A phenylalanine on a long loop is the landmark of this site, a largely hydrophobic stretch with a few charged residues on a protein S-acyltransferase from Fungi incertae sedis.

The target sequence is MDAIFSAIKEGNTDKVRELLLKDKSLTSQKYRDPTVKFESDVELDAYKFLGAYIGAISVLQMAILAGQDAIAKDVLERTLKDDLDQTFGGGNTALHLATFLGAREVVKLLLERGANRNIVNGKGFSPLGR

The starting minibinder, 65 residues long, is SREERERVQRQVNFFKRAAKDMEDFSPKNRRKLRKAFFYLLRQFINLEDEEELERLFEEIIRDRQ

The two are predicted to dock like this:
Amino acid sequence: MDAIFSAIKEGNTDKVRELLLKDKSLTSQKYRDPTVKFESDVELDAYKFLGAYIGAISVLQMAILAGQDAIAKDVLERTLKDDLDQTFGGGNTALHLATFLGAREVVKLLLERGANRNIVNGKGFSPLGR
Amino acid sequence: SREERERVQRQVNFFKRAAKDMEDFSPKNRRKLRKAFFYLLRQFINLEDEEELERLFEEIIRDRQ
């Protein structure tokens, strides 16, 4: 998991593809940074999104958060449909992240793959609306 | 690079919206927002220049007014 996270941050598409070929289960796994502490006494709408940095996140969510849209598309193509709607901190899905960050091509691909546009996060927000 | 600026600006824009949505904008909650912003830019964007991070966070706070 650390190797693919580093490759995503660096924008190393070839390394990401190599790692996914070696271990197809990476798209179903979640990463939690053990150095990040959860601050439970903060109640902010944005903290539902920030839970992604404190809680476990998928490789797809990492790529979206890093703004690596080409890598996110490659990961998405290799992500099982049953894993598209994995939630992370604050009940957010990859579709929530992509819409909140304005990653429009990733949003389009998620919807084409059948991502559930009706899942509400912990604040009651659906991915495409308030 | 241009790509790096775009990735940074995407996160800055998100945090501007987050700051605007905060009902309780106390110094304590501002410090927590700052921690989250610095963490995100360091961990996911590889922006480690503390002076630049401070300038960007000041922009976020200023935008909230």
């Amino acid at each position: 998991m650390d190797a693919i996270f580093s490759a995503i941050k660096e924008g190393n598409t070839d390394k990401v593809r190599e790692l996914l070929l070696k271990d197809k289960s990476l798209t179903s796994q979640k990463y939690r940074d053990p150095t990040v502490k959860f601050e439970s006494d903060v109640e902010l709408d944005a903290y539902k999104f920030l839970g992604a940095y404190i809680g476990a996140i998928s490789v797809l969510q990492m790529a979206i958060l890093a703004g690596q849209d080409a890598i996110a598309k490659d990961v998405l193509e290799r992500t099982l449909k049953d894993d598209l709607d994995q939630t992370f901190g604050g009940g957010n899905t990859a579709l929530h992240l992509a819409t909140f960050l304005g990653a429009r091509e990733v949003v389009k691909l998620l919807l084409e793959r059948g991502a559930n546009r009706n899942i509400v996060n912990g604040k009651g927000f659906s991915p495409l609306g308030r | 690079s241009r790509e790096e600026r775009e990735r940074v600006q995407r996160q800055v824009n998100f945090f501007k919206r987050a700051a605007k949505d905060m009902e309780d904008f106390s110094p304590k909650n501002r410090r927590k927002l700052r921690k989250a912003f610095f963490y995100l830019l360091r961990q996911f964007i590889n922006l480690e220049d503390e002076e630049e991070l401070e300038r960007l966070f000041e922009e976020i706070i200023r935008d909230r007014q």

That phenylalanine is the target's F49. The binder's first helix lies against it and against target F100, L101 and D69, while the second runs from target V42 to L65 and A66. All structures and binding effects here come from modeling, and none has been tested experimentally. Mutated residues always belong to the binder, and their contact partners to the target.

The first candidate is F14Y, at a phenylalanine resting on target F49, F100 and L101. The way I see it, this is a predicted non-event for binding. The tyrosine keeps F100 and L101 but leaves F49, and its hydroxyl finds no partner, so it seems to offer nothing extra here.

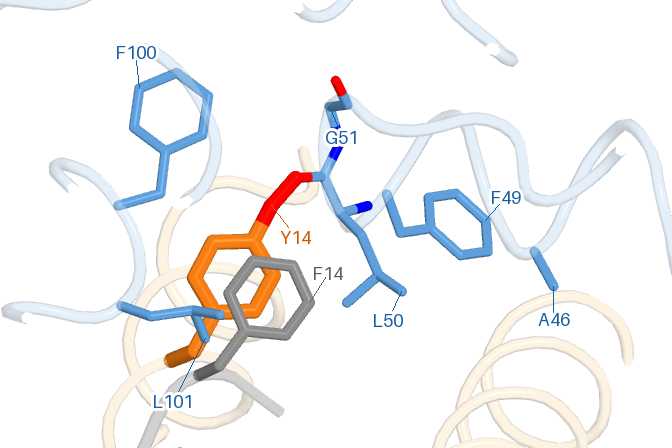
F14Y beside target F49, F100 and L101, with the old side chain gray, the new one orange and target residues blue. Here and below, any dashes link polar atoms that lie close in one sampled model; the discussion ignores those that don't recur across predictions.

Next come Q11L, L40F and F44L. Q11 hydrogen-bonds to the target's L65 backbone, L40 touches Y53, and F44 nestles among F5, I57, L65 and A66. If these mutations are applied, binding is expected to go down. Leucine 11 loses the hydrogen bond, and the new leucine 44 reaches only M62 and L65. Phenylalanine 40 adds L65, apparently too little compensation.

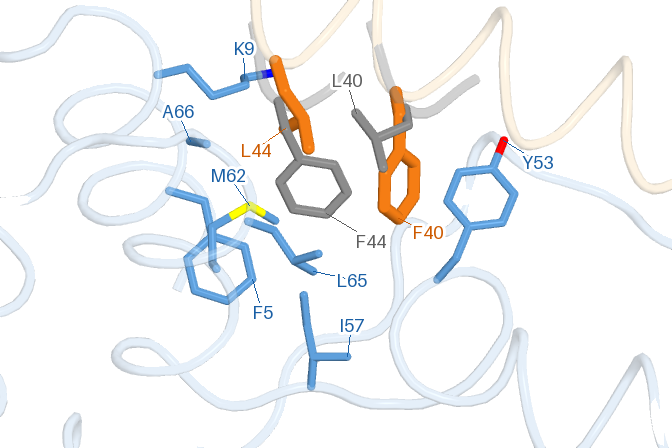
F44L and L40F with target F5, Y53, I57, M62 and L65.

L40A alone trims the leucine that touches target Y53. Following this mutation, the modeled complex is more stable, and it becomes the current lead. Alanine still meets Y53, which now hydrogen-bonds to binder Q11, although binder K32 loses its salt bridge to D41. Perhaps the tyrosine settles differently, but the contacts don't fully explain the gain.

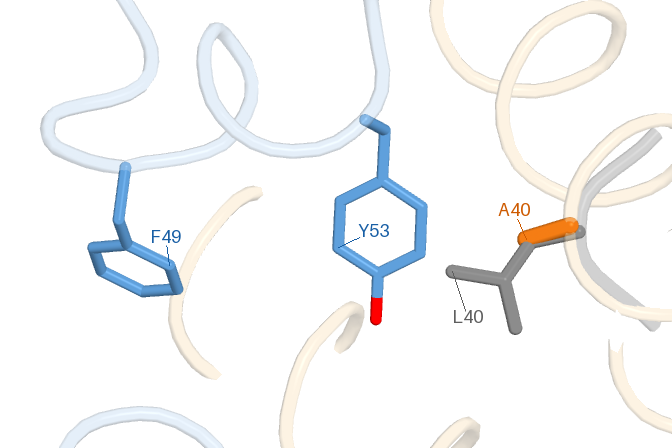
L40A near target F49 and Y53.

E6R, F14Y and A36Q are tried on that background. E6 and A36 have no steady partners, while F14 sits among target F49, L50, Y53, F100 and L101. What they produce is tighter predicted binding, and all three are carried forward. R6 pairs with D69 and bonds to the G67 backbone, Y14 bonds to the backbone of K48 and F49, and Q36 lies against target L44, L50 and Y53. Replacing an acid with a base near D69 makes electrostatic sense, though the credit can't be divided.

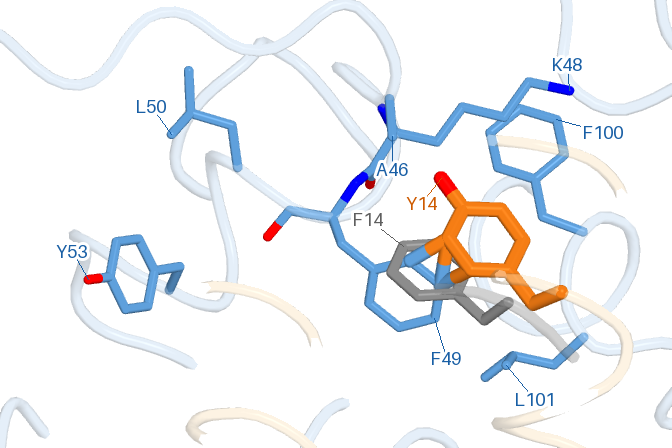
F14Y among target K48, F49, F100 and L101.

Another candidate combines E4H, R6E and Q11T. E4 has no stable contact, R6 holds target G67 and D69, and Q11 bonds to the L65 backbone. For this binder, the computed association is disfavored relative to the current lead. None of the replacements engages the target steadily. Glutamate cannot pair with D69, and threonine is probably too short to reach L65.

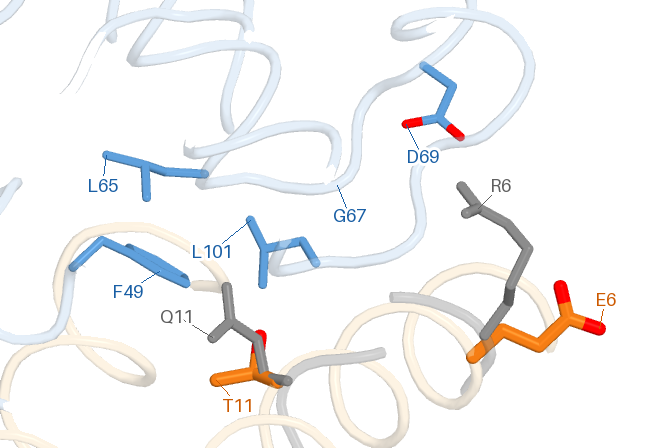
Q11T and R6E with target L65, G67 and D69.

F15L, Y39D and Q43S alter residues that touch, respectively, target F49, the V36 and Y53 pair, and K9 through a backbone hydrogen bond. I read the set as a predicted loss for binding. Leucine 15 loses contact, aspartate 39 meets only F38, and serine 43 merely grazes its neighbors. The smaller side chains likely leave hydrophobic surface uncovered.

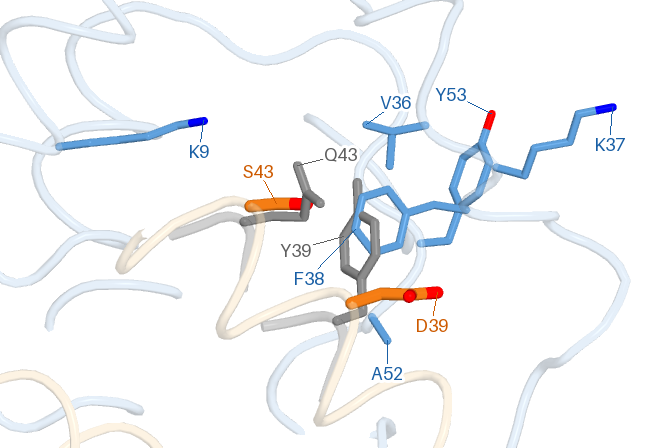
Y39D and Q43S near target K9, V36, F38 and Y53.

Then come Q11W, A18V and A40M. Q11 bonds to the target's L65 backbone, A18 touches A46, and A40 now has no steady partner. With these applied, binding is expected to go up, and this becomes the current lead. W11 keeps the hydrogen bond while packing against L65 and L101, V18 meets F49, and M40 reaches I54. Binder K35 also picks up D41 and V42. The added nonpolar contact is a plausible reason, with the indole supplying both a donor and a broad face.

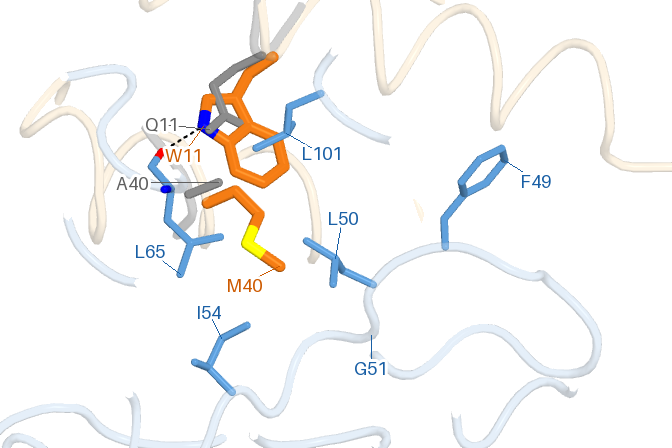
Q11W and A40M with target I54, L65 and L101.

W11Y, V18A and N46G change the tryptophan on target L65 and L101, the valine on F49, and an asparagine that brushes K9. Afterward the modeled complex is about equally stable, so the current lead stays. Tyrosine 11 reproduces the tryptophan's contacts, alanine 18 meets Y47, and glycine 46 has no steady partner. Either aromatic donor seems to suit position 11.

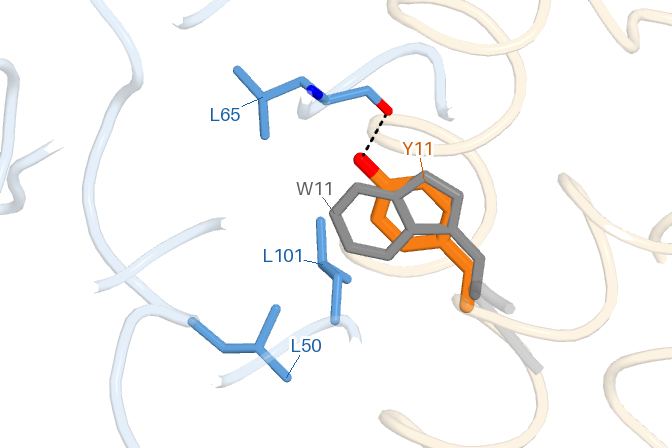
W11Y beside target L50, L65 and L101.

R7S, M22L and K32V come together. R7 bonds to the backbone of target K9 and A66 and lies along G67 and Q68, M22 touches Y47, and K32 touches target L44. The result is weaker predicted binding. Both new hydrophobic residues find the target's L44, and serine 7 bonds to the A66 and G67 backbone but loses K9 and Q68. Arginine's reach may be what is missing.

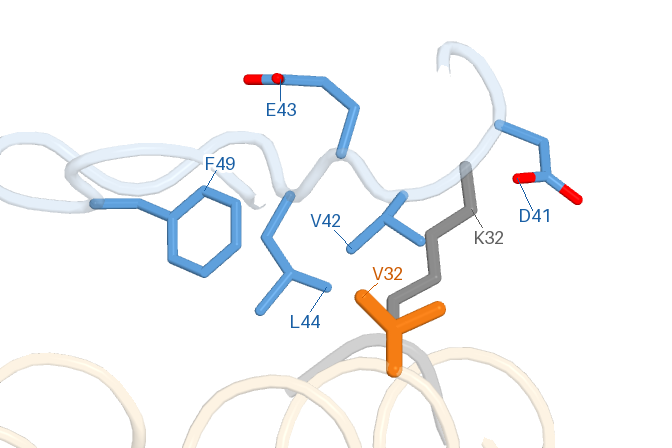
K32V near target D41, V42 and L44.

R6E, W11Q and Y14F return the arginine on target G67 and D69, the tryptophan on L65 and L101, and the tyrosine on F49, F100 and L101 to their starting identities. The computed association is strongly disfavored relative to the current lead. The pose shifts, the D69 salt bridge from position 6 goes, and glutamine 11 keeps backbone bonds without the packing. Phenylalanine 14 also cannot make the tyrosine's bond to the L50 backbone. These losses probably compound.

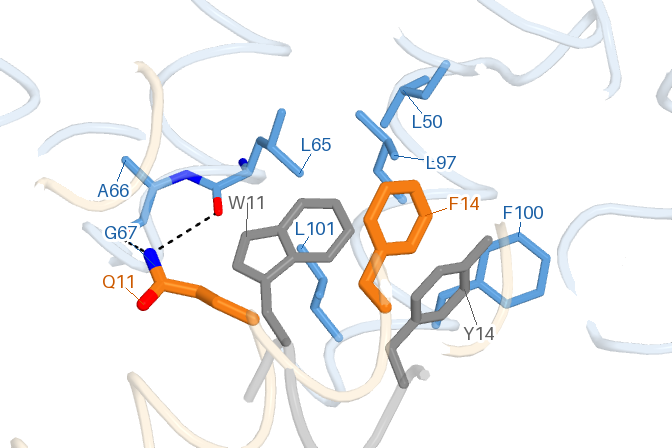
Y14F and W11Q with target L50, L65, F100 and L101.

R7S and Y14F are now joined by F44K. R7 holds the target backbone at K9 and A66, Y14 bonds to L50, and F44 packs against I54, M62 and L65. To my eye this is a predicted loss for binding. The binder repositions, lysine 44 pairs with D33 instead of the hydrophobic patch, and binder W11 and R17 lose their backbone bonds. A new salt bridge seems a poor trade for all that.

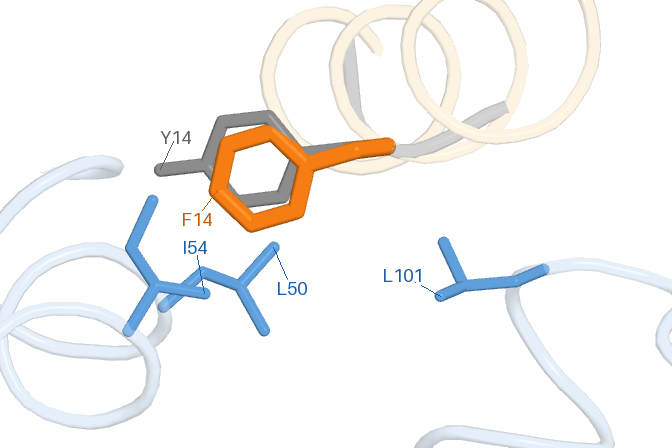
Y14F near target L50, I54 and L101, with the old binder laid onto the new pose.

R6A, Q36M and F44N replace the arginine on target G67 and D69, the glutamine on target L44 and A52, and the phenylalanine on I54, M62 and L65. If they are applied, binding is expected to fall sharply. No reliable pose emerges, so there are no new contacts to read. I suspect that giving up a charged anchor and a hydrophobic one together is too much.

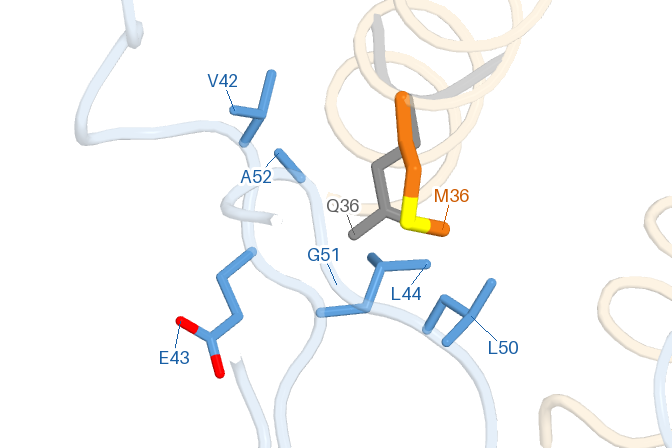
Q36M near target L44 and A52, with the variant laid onto the earlier design's pose.

In E3P, R6E and Y14M, the old residues skim target G67, pair with D69, and bond to the L50 backbone, respectively. Following these mutations, the modeled complex is less stable. Methionine still covers F49, F100 and L101 but has no hydroxyl, and neither proline 3 nor glutamate 6 holds the target. The missing polar links are the likely cost.

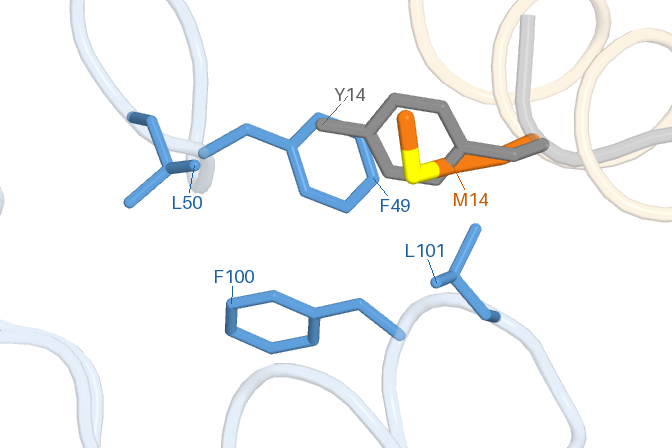
Y14M among target F49, L50, F100 and L101.

The next candidate has R10M, Y14F and I45M. R10 pairs with target D69 and leans on L101 and A103, Y14 bonds to L50, and I45 touches A66. What they produce is weaker computed binding. Methionine 45 keeps A66 and methionine 10 keeps L101, but the salt bridge and the tyrosine's hydrogen bond disappear. Packing alone apparently doesn't replace them.

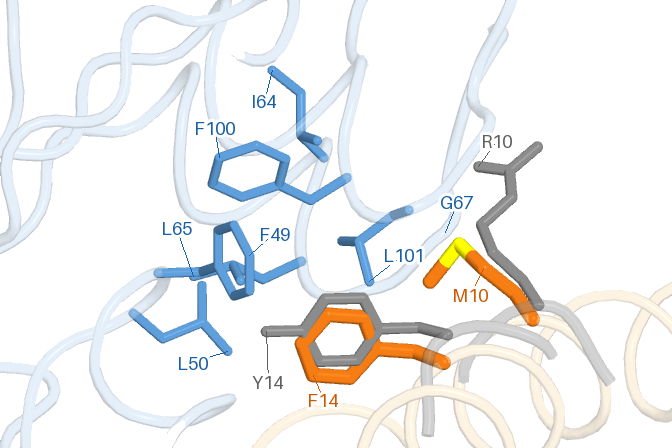
Y14F and R10M with target L50, G67, F100 and L101.

R6N, D21Q and Q36D act on the arginine at target G67 and D69, an aspartate grazing F49, and the glutamine on target L44 and A52. This binder's predicted association is less favorable than the current lead's. Positions 6 and 21 make no steady contact, and aspartate 36 meets only Y47. With nothing acidic introduced at 6, simply losing the arginine may matter, though position 36 could be equally responsible.

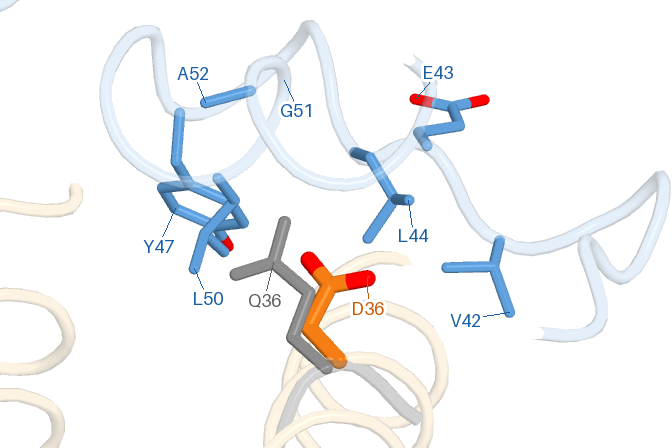
Q36D near target L44, Y47 and A52.

R7K, D24P and Q43D follow. R7 bonds to the target backbone at K9 and A66, D24 has no steady partner, and Q43 bonds to K9 and touches V36. As I see it, this is a large predicted loss. Lysine 7 only touches G67, aspartate 43 keeps K9 but leaves V36, and proline 24 stays out of contact. Charge alone seems no substitute for arginine's several donors, though the proline might also disturb the binder's loop.

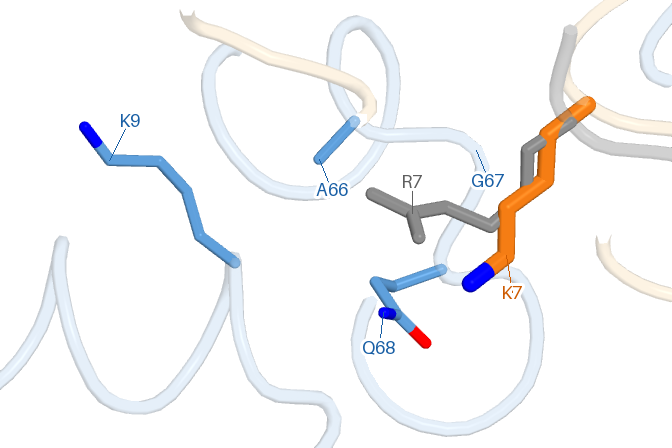
R7K beside target K9, A66, G67 and Q68.

D24R, I45E and N46K change that same free aspartate, the isoleucine on target A66, and the asparagine brushing K9. With these in place, binding is expected to drop steeply. The pose shifts, none of the new side chains makes a firm contact, and binder R7 loses its backbone bonds. A carboxylate is probably unwelcome against the nonpolar L65 and A66.

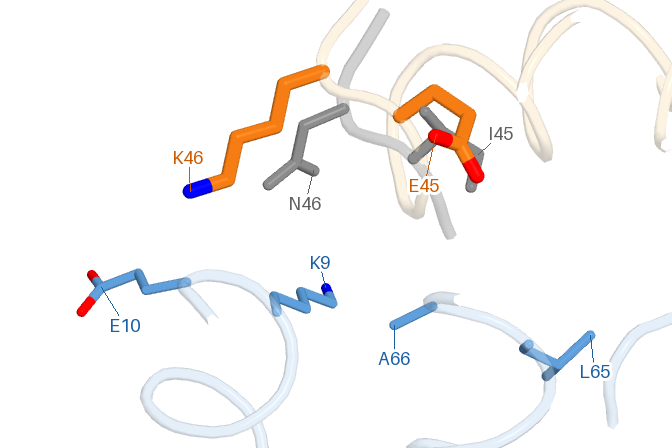
I45E and N46K near target K9, E10, L65 and A66.

R10L, R17K and K35P touch two salt bridges, R10 with target D69 and K35 with D41, and R17's bond to the F100 backbone. The modeled complex comes out less stable. Lysine 17 keeps its bond, but leucine 10 holds only L101 and proline 35 loses contact. Both ion pairs are gone, and proline may also strain the second helix.

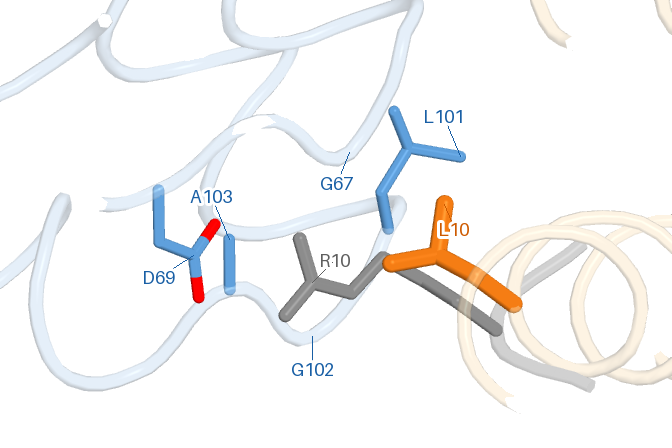
R10L with target D69, L101 and A103.

R10K, D21G and Q36D alter the arginine on target D69, L101 and A103, the aspartate near F49, and the glutamine on target L44 and A52. They yield weaker predicted binding. Lysine preserves the salt bridge without the packing, positions 21 and 36 have no steady partner, and binder K32 and L33 release the target's L44. The lost nonpolar contact is a plausible cause.

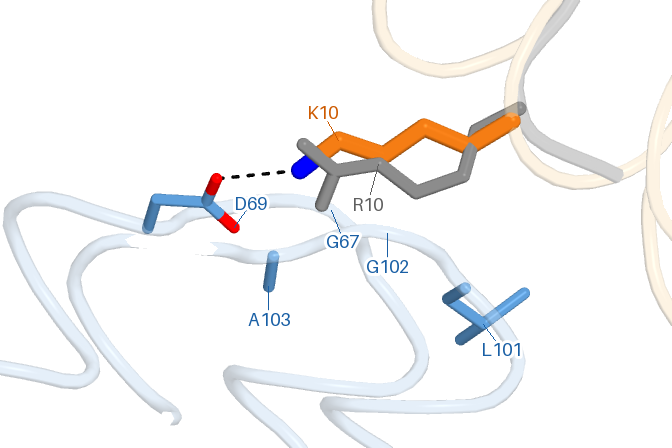
R10K with target D69, L101 and A103.

The best design overall is the candidate that introduced Q11W, A18V and A40M. It differs from the start by E6R, Q11W, F14Y, A18V, A36Q and L40M, and it is predicted to bind far better, with a confidently modeled interface.

Its sequence is SREERRRVQRWVNYFKRVAKDMEDFSPKNRRKLRKQFFYMLRQFINLEDEEELERLFEEIIRDRQ

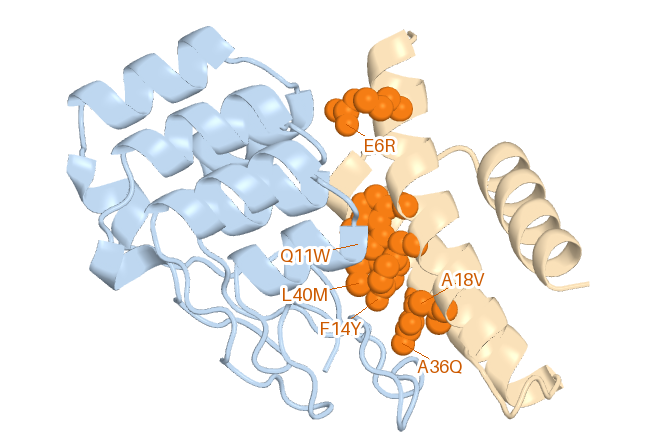
The whole final complex, with the target pale blue, the binder pale orange and side chains that differ from the start as orange spheres.

Most mutations came in groups, so the preferences at single positions are inferences. On the binder's first helix, the predictions favor arginines at 6 and 10 for target D69, and another at 7 for the backbone around A66. They favor an aromatic hydrogen-bond donor at 11, either tryptophan or tyrosine, against L65 and L101. Tyrosine at 14 covers F49, F100 and L101, though its hydroxyl appears useful only when it can reach the loop backbone.

On the second helix, the models favor phenylalanine at 44 and a nonpolar residue at 45 over target M62, L65 and A66, with lysine 35, glutamine 36 and tyrosine 39 along the target's loop. Position 40 follows no simple size rule, since both alanine and methionine appear in predicted gains. The things to avoid are replacing those arginines, even with lysine, putting acids at 6, 36, 39 or 45, and making position 44 small or polar.